A nanobody against a cystatin domain, variant by variant

The target is a cystatin domain-containing protein, possibly just one domain of it: MAGGWNLKEISSKLPEDVEKGFKEVTQHLVGASYEPVLYAGSQVVAGFNYMIICKQILSDKDATEHLVKLVINVFNEKWSIVDIDEIV

The starting binder is a 122-residue nanobody: QVQLVESGGGVVQAGGSLRLSCAASGSTDGINRMAWYRQAPGNVRRLVAAINIINGAINYEDSVRGRFTISRDNAENTVSLQMNSLKPEDTAIYYCNVIIVEKPPRALYMSWGQGTQVTVSS

The predicted pose of the binder on its target:
């Protein structure tokens, strides 16, 4: 079921459906905001995984920034976060 | 914070079975995903199996599909990994992992267990 990552559509802009899913799973988070920088690809799983490189901006006094890899999943039309990994 | 405690590891002959269990405690309301990872000597930690609490998706690494089963039980704060037809290449430290979105405030983070050793002898 889990295939390799399809990287043929790398882009600075998220596909429209992916953007909607990204906003759905991130827009109500507190403690940090997540700004998409790069759509890295997709993976066939139960549903689909999408890999998105994001700038994470913490809600601390210094507005600390990290670059993170975020993986989101859609299955049965429901979006969720399935991985987060700090790059820097 | 969420605390994770794994159990069920051990030494078993090839072809045998083990059942791993991971109990989550603390602020467990926000668990979105429960997973097992493993790390073989000299390798990076890799996903083995995951169960998505939000959408019900279950995913397995290809090498364990059909042999391992992830399941969630009682109060849905415990995740188990039934491991059948074990092979020497399954030897690793197995780690429980959760993705949490805490209800108030809605912070996103991961939590990891301490790991449990599985050793499969030929």
């Amino acid at each position: 079921m889990a295939g390799g990552w399809n990287l043929k559509e790398i882009s600075s802009k998220l596909p429209e459906d992916v953007e909607k899913g990204f906003k759905e799973v991130t827009q109500h988070l507190v403690g940090a905001s997540y700004e998409p920088v790069l759509y890295a690809g997709s993976q066939v799983v139960a549903g689909f995984n999408y890999m998105i490189i994001c700038k994470q901006i913490l809600s601390d006094k210094d507005a600390t920034e990290h670059l993170v890899k975020l993986v989101i999943n859609v299955f049965n039309e429901k979006w969720s976060i399935v991985d987060i990994d700090e790059i820097v | 914070q969420v605390q994770l405690v794994e159990s069920g590891g051990g030494v078993v002959q090839a072809g045998g079975s083990l059942r791993l269990s991971c109990a989550a405690s603390g602020s467990t309301d926000g668990i979105n995903r429960m997973a097992w990872y493993r790390q073989a000597p000299g390798n990076v930690r890799r996903l083995v199996a995951a169960i998505n609490i939000i959408n019900g998706a279950i995913n397995y690494e290809d090498s364990v599909r059909g042999r391992f089963t992830i399941s969630r039980d009682n109060a849905e704060n415990t995740v188990s990994l039934q491991m059948n037809s074990l092979k020497p290449e399954d030897t690793a430290i197995y780690y429980c992992n959760v993705i949490i979105v805490e209800k108030p405030p809605r912070a996103l983070y991961m939590s990891w267990g301490q790991g449990t050793q599985v050793t499969v002898s030929s």

The site centers on target strand residues from N73 to D85, including hydrophobic I81, V82 and I84 and acidic D83 and D85. Target loops contribute L29, V30, G31, V45 and A46. At the start, the nanobody's CDR1 meets V82, its CDR2 lies against N73, F75 and S80, and its CDR3 reaches L29, V30, I81 and I84. Numbering runs sequentially along each chain and follows no antibody scheme.

Every structure and binding effect here comes from computation, not experiment. Each variant is built from the best design so far, the incumbent, and compared with it. Mutated positions are always the binder's.

The first variant carries R to Y at position 33, N to L at position 55 and L to E at position 108, and is predicted to bind far less readily. Originally, binder R33 hydrogen bonds to the target's V82 backbone, binder N55 bonds to target N73 and the K78 backbone, and binder L108 nestles against target L29, I81 and I84. The variant has no reliable pose. Lost hydrogen bonds and a charge in a hydrophobic patch could both contribute. The starting design stays.

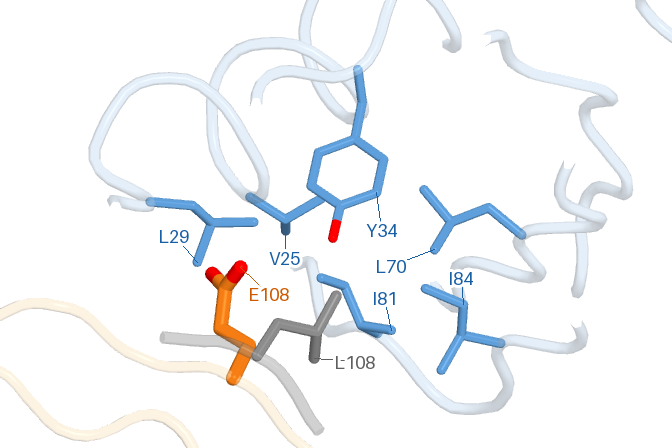
L to E at position 108, with the variant laid onto the earlier pose, showing the old side chain in gray, the new in orange, and target residues including L29, I81 and I84 in blue. Dashes in these pictures mark polar contacts in a single prediction; only those that persist from model to model count as bonds in the text.

After A to S at position 107, in CDR3, predicted binding improves. Both side chains only graze target V30, so local contacts do not explain the gain. Elsewhere, binder R33 gains a salt bridge to target D83, binder N52 gains a hydrogen bond to target N73, and binder A57 shifts from target F75 to A46. The interface may have settled a little differently. This variant becomes the incumbent.

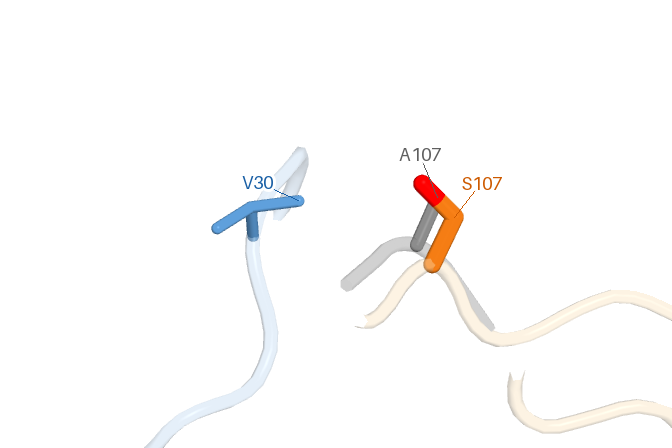
A to S at position 107, beside target V30.

For N to S at position 32 with I to F at position 58, the computed result is much weaker binding. Binder N32 hydrogen bonds to the target's I81 backbone, which the shorter serine hardly reaches. Position 58 stays peripheral, brushing target V45 before and A46 after. The bond from binder N52 to target N73 also goes, as does some packing. Either mutation could be responsible, and neither is kept.

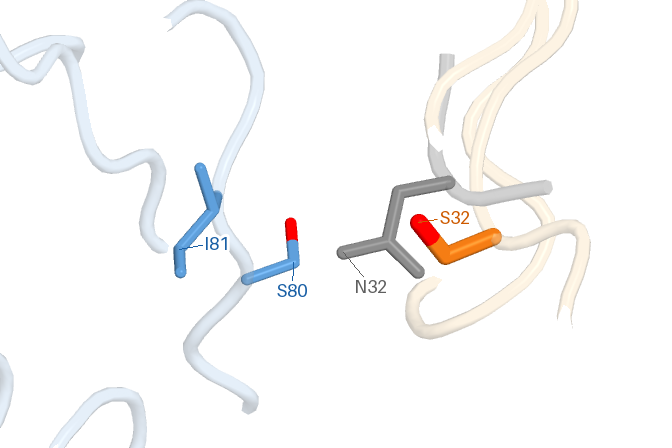
N to S at position 32, with target S80 and I81.

As far as predicted binding goes, combining N to K at position 32, I to S at position 99 and L to F at position 108 is highly detrimental. In the incumbent, binder I99 rests on target I81, V82 and D83, and binder L108 on target L29, Y34, I81 and I84. Serine offers less hydrophobic surface, phenylalanine needs more room, and lysine may forfeit binder N32's hydrogen bond. With no dependable pose these remain guesses, and the variant is dropped.

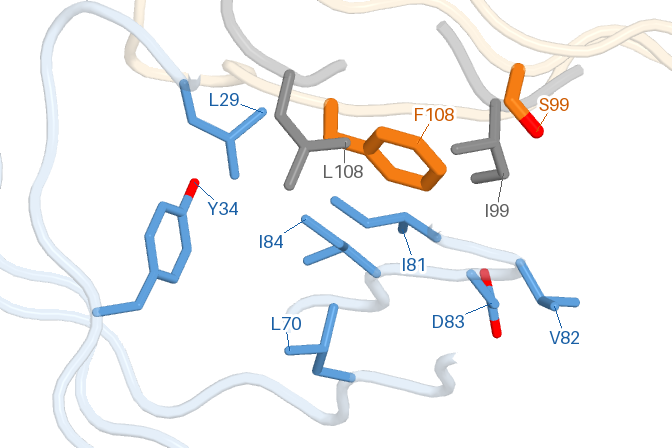
L to F at position 108 and I to S at position 99, with target L29, Y34 and I81 through I84.

With R to Y at position 106 alone, the binder is expected to bind far less readily. The arginine lies along target H28 and L29, and its backbone hydrogen bonds to that of target V30. Tyrosine could in principle make the same backbone bond, so its stiff ring or missing charge may be the trouble, though the variant cannot be placed with confidence. The arginine stays.

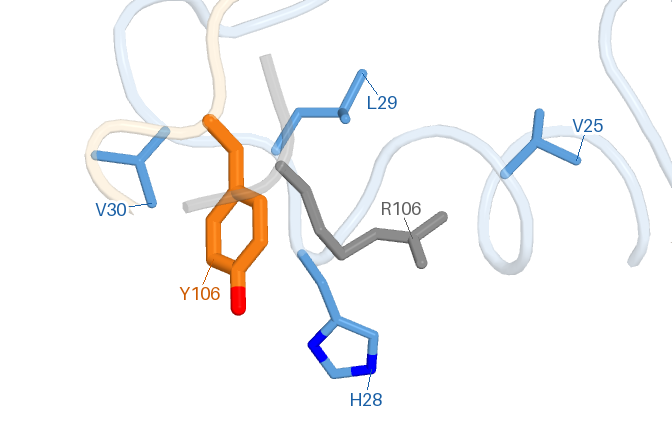
R to Y at position 106, with target H28, L29 and V30.

Modelled binding is reduced after I to V at position 58 and N to S at position 59. Position 58 makes only glancing contact either way. Binder N59, however, sits against target V45, and serine scarcely touches it. That lost packing is a plausible cause, though it is not tested separately. The incumbent holds.

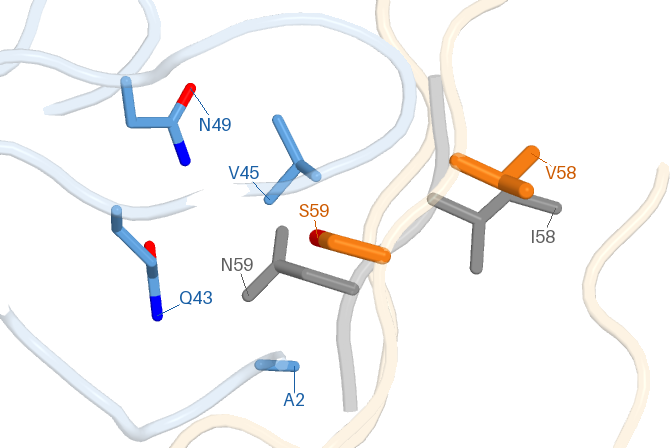
N to S at position 59 and I to V at position 58, near target V45 and N49.

Computation gives much weaker binding for N to L at position 52, I to L at position 99 and S to A at position 107. Leucine cannot make binder N52's hydrogen bonds to target N73 and S80, position 99 changes shape against the target strand, and alanine undoes the earlier gain. No trustworthy pose emerges to separate these effects, and all three are discarded.

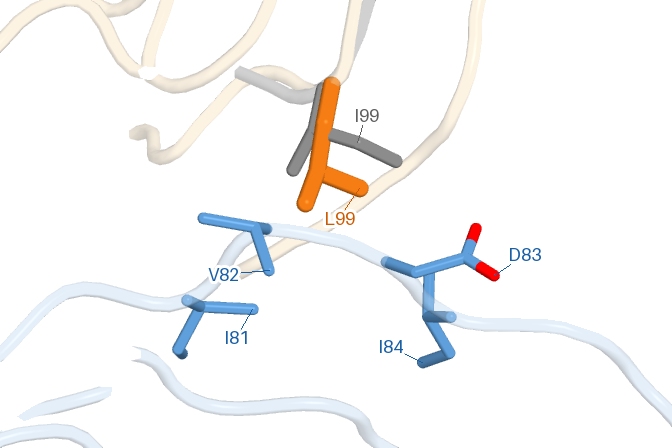
I to L at position 99, with the variant laid onto the earlier pose beside target I81 through I84.

For predicted binding, R to H at position 106, S to D at position 107 and M to W at position 110 are together very harmful. They replace the arginine lying along target H28 and L29, add a charge near target V30, and put a bulky ring where methionine meets target I84. Any of these might unsettle CDR3, but the new pose is uncertain. None is carried forward.

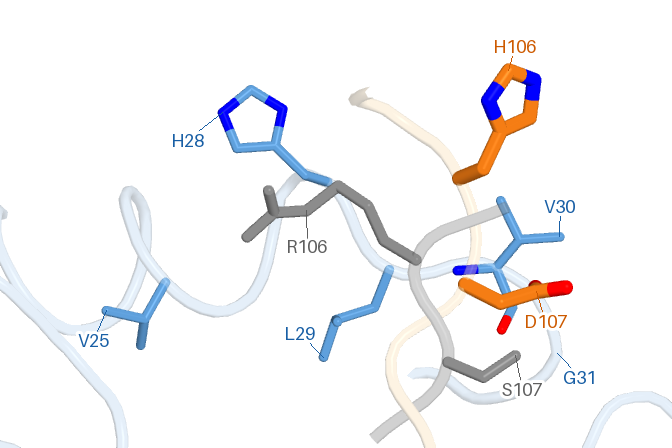
R to H at position 106 and S to D at position 107, with target H28 through G31.

Given R to K at position 33, I to L at position 58 and L to F at position 108, the binder is predicted to engage the target far less readily. Binder R33 holds both the target's V82 backbone and its D83 side chain. Lysine keeps the charge but lacks arginine's broad hydrogen-bonding head. Position 58 has little contact to lose, while phenylalanine may crowd the patch around target I81. No reliable pose confirms this, and the incumbent stays.

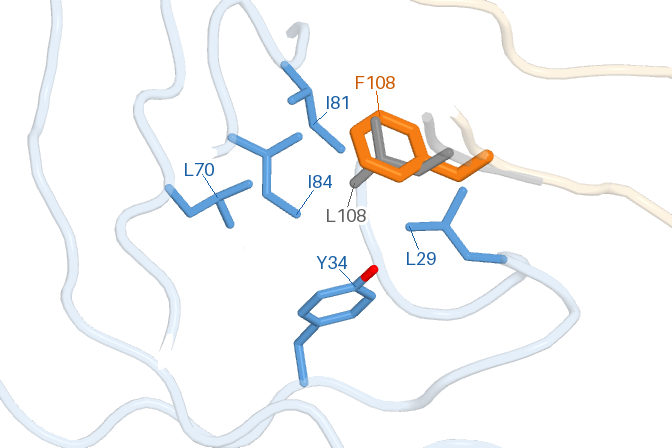
L to F at position 108, among target L29, Y34, I81 and I84.

After V to I at position 101 and L to P at position 108, predicted binding falls sharply. Both original residues lean on target I81. Enlarging one while shortening and stiffening the other may spoil that fit, but the new contacts cannot be established. The pair is set aside.

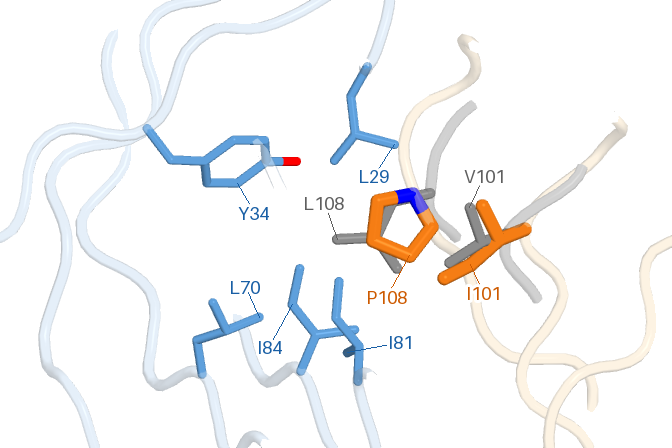
L to P at position 108 and V to I at position 101, with target L29, Y34, I81 and I84.

The computed result for L to P at position 108 with M to K at position 110 is tighter binding. Proline keeps contact with target I81 and I84 but gives up L29 and Y34. Where methionine simply rests on target I84, lysine forms salt bridges to target D83 and D85 and hydrogen bonds to the I84 backbone. A positive charge suits this acidic stretch and seems the likelier source of the gain. CDR2 also adds contacts, although binder R33 loses its salt bridge and binder R106 its packing. Both mutations enter the incumbent.

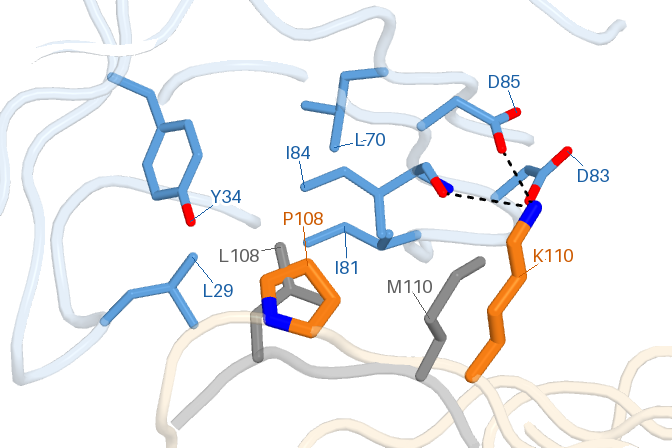
L to P at position 108 and M to K at position 110, with target I81, D83, I84 and D85.

As far as modelled binding goes, N to L at position 52, P to R at position 104 and S to P at position 107 are jointly beneficial. Leucine trades hydrogen bonds for packing against target N73, S80 and V82, while arginine merely brushes target V30. Binder S107, which by now hydrogen bonds to target Y34, gives way to a proline lying against target G31 and L58. Target D83 regains its salt bridge with binder R33 and picks up a hydrogen bond from binder framework residue Y37, although binder N32 and N59 lose bonds to the target backbone.

All three mutations are adopted. Like the proline at 108, the leucine at 52 has appeared in a much poorer variant, a reminder that a combination's result is no verdict on each member.

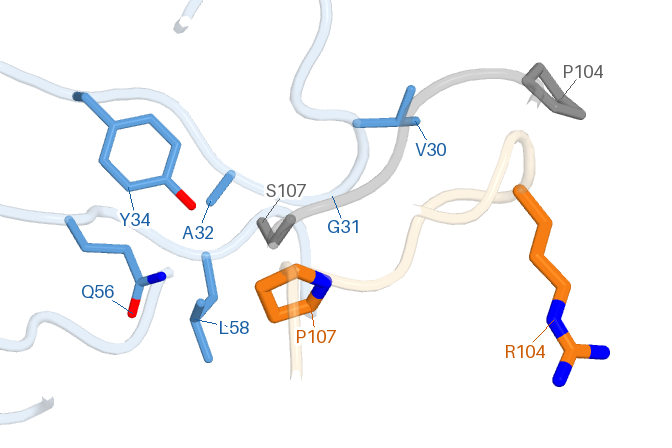
S to P at position 107 and P to R at position 104, with target V30, G31, Y34 and L58.

With L to Y at position 52, N to P at position 55 and R to K at position 104, the binder is expected to bind far less readily. Binder N55 hydrogen bonds to target N73 and the K78 backbone. Proline lacks its amide and may bend CDR2, just as tyrosine adds bulk nearby. Position 104 has little contact at stake. The pose is too uncertain to assign blame, and the incumbent stands.

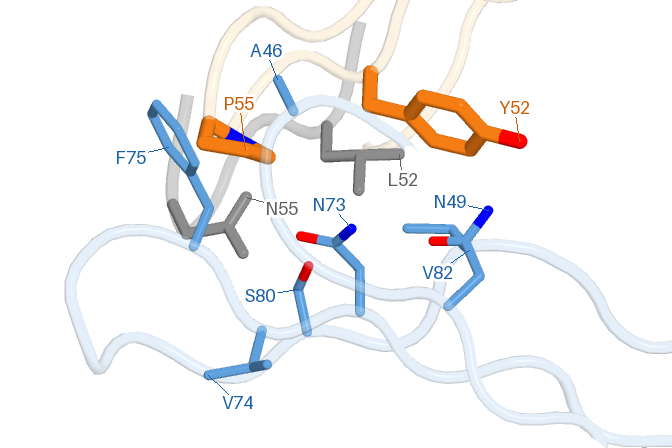
N to P at position 55 and L to Y at position 52, with target N73, F75, S80 and V82.

Predicted binding after L to Y at position 52, P to A at position 105 and K to Q at position 110 is greatly reduced. Tyrosine still meets target N73 and V82 and adds a hydrogen bond to target N49, and position 105 remains marginal. Glutamine reaches the same partners as lysine, but the salt bridges to target D83 and D85 become ordinary hydrogen bonds. Binder R33 and Y37 also lose their bonds to target D83. The missing charge is a reasonable suspect, and the variant is dropped.

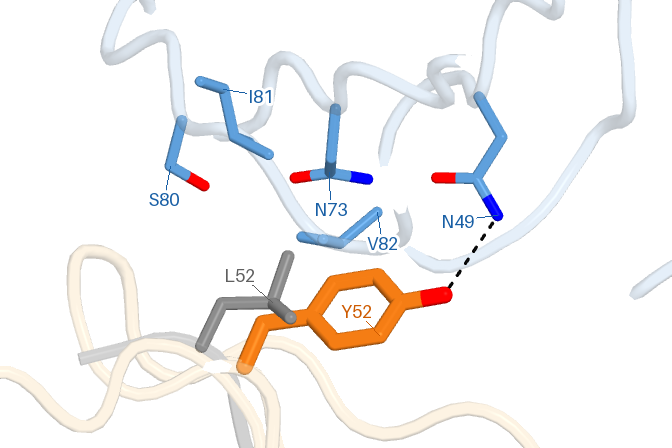
L to Y at position 52, with target N49, N73, S80 and V82.

For I to L at position 99 alone, computed binding is about the same. The side chain shifts its packing from target D83 to I81, and some contacts elsewhere slip, including binder K110's bond to the target's I84 backbone. A similarly sized hydrophobic residue seems tolerated here, but the incumbent keeps its isoleucine.

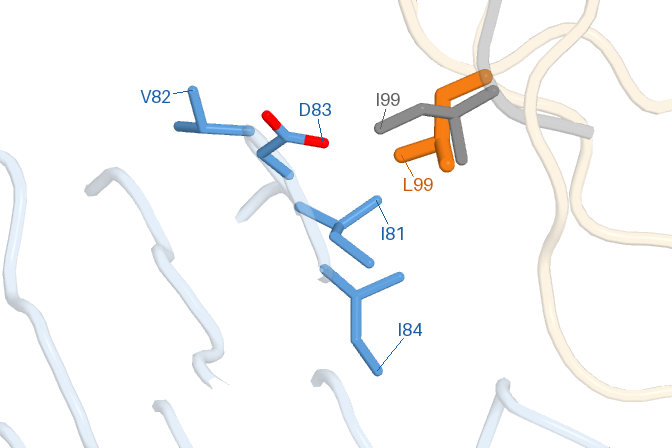
I to L at position 99, with target I81 through I84.

For predicted binding, K to M at position 110 is strongly detrimental. The restored methionine only skims target D83 and I84, without lysine's salt bridges or backbone bond. Binder R33 and Y37 again lose their bonds to target D83. This single mutation isolates the lysine's value in the incumbent and, together with the glutamine variant, suggests that its charge supports a wider polar network. Lysine stays.

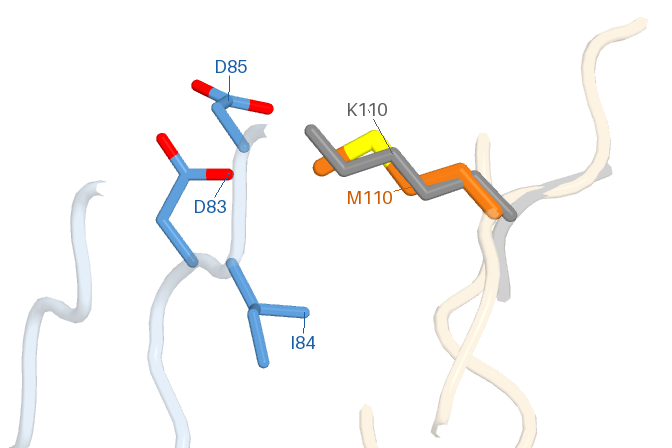
K to M at position 110, with target D83, I84 and D85.

Carrying V to I at position 101, P to Y at position 107 and P to A at position 108, the binder is predicted to bind far less readily. Isoleucine only grazes target L29, where valine sits snugly. Tyrosine lies on target V30 and G31 but leaves L58, and alanine keeps the contact with target L29 that proline makes in the incumbent. Binder I54 and N55 also stop packing against target S80. Removing both prolines may loosen CDR3, though no mutation is isolated. The incumbent is retained.

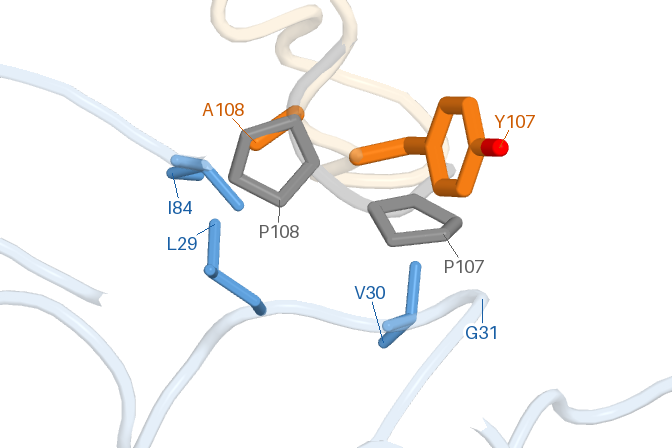
P to Y at position 107 and P to A at position 108, with the old binder laid onto the new pose near target L29, V30, G31 and I84.

The best design overall carries N to L at position 52, P to R at position 104, A to P at position 107 (by way of S), L to P at position 108 and M to K at position 110. It has a confidently modelled interface and is predicted to bind far better than the start.

Its sequence is: QVQLVESGGGVVQAGGSLRLSCAASGSTDGINRMAWYRQAPGNVRRLVAAILIINGAINYEDSVRGRFTISRDNAENTVSLQMNSLKPEDTAIYYCNVIIVEKRPRPPYKSWGQGTQVTVSS

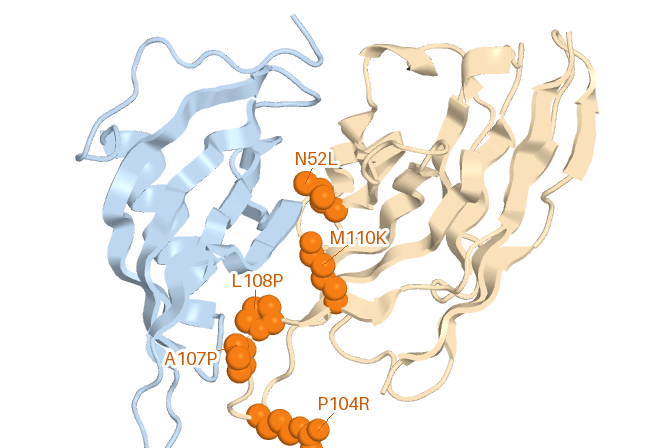
The whole final complex, with the target in pale blue, the binder in pale orange and side chains that differ from the start as orange spheres.

The predictions most clearly favor positive charge facing target D83 and D85. Lysine at binder position 110 supplies it, with binder R33 and Y37 also bonding to target D83. In CDR3 they favor compact nonpolar side chains: isoleucine or leucine at 99 against the target strand, valine at 101 and proline at 108 against target L29, and proline at 107 against target G31 and L58. In CDR2 they favor leucine at 52 over target N73, S80 and V82, beside a hydrogen-bonding asparagine at 55. Apart from positions 99 and 110, these preferences rest on combined mutations and are less certain.

The predictions argue against a neutral residue at binder position 110 and, in the one background tested, tyrosine in place of R106. Every variant that introduces an aromatic ring fares far worse, though usually alongside other mutations, as do those with an acid at binder position 107 or 108. The favored binder meets this target's hydrophobic patches with modestly sized side chains and its aspartates with positive charge.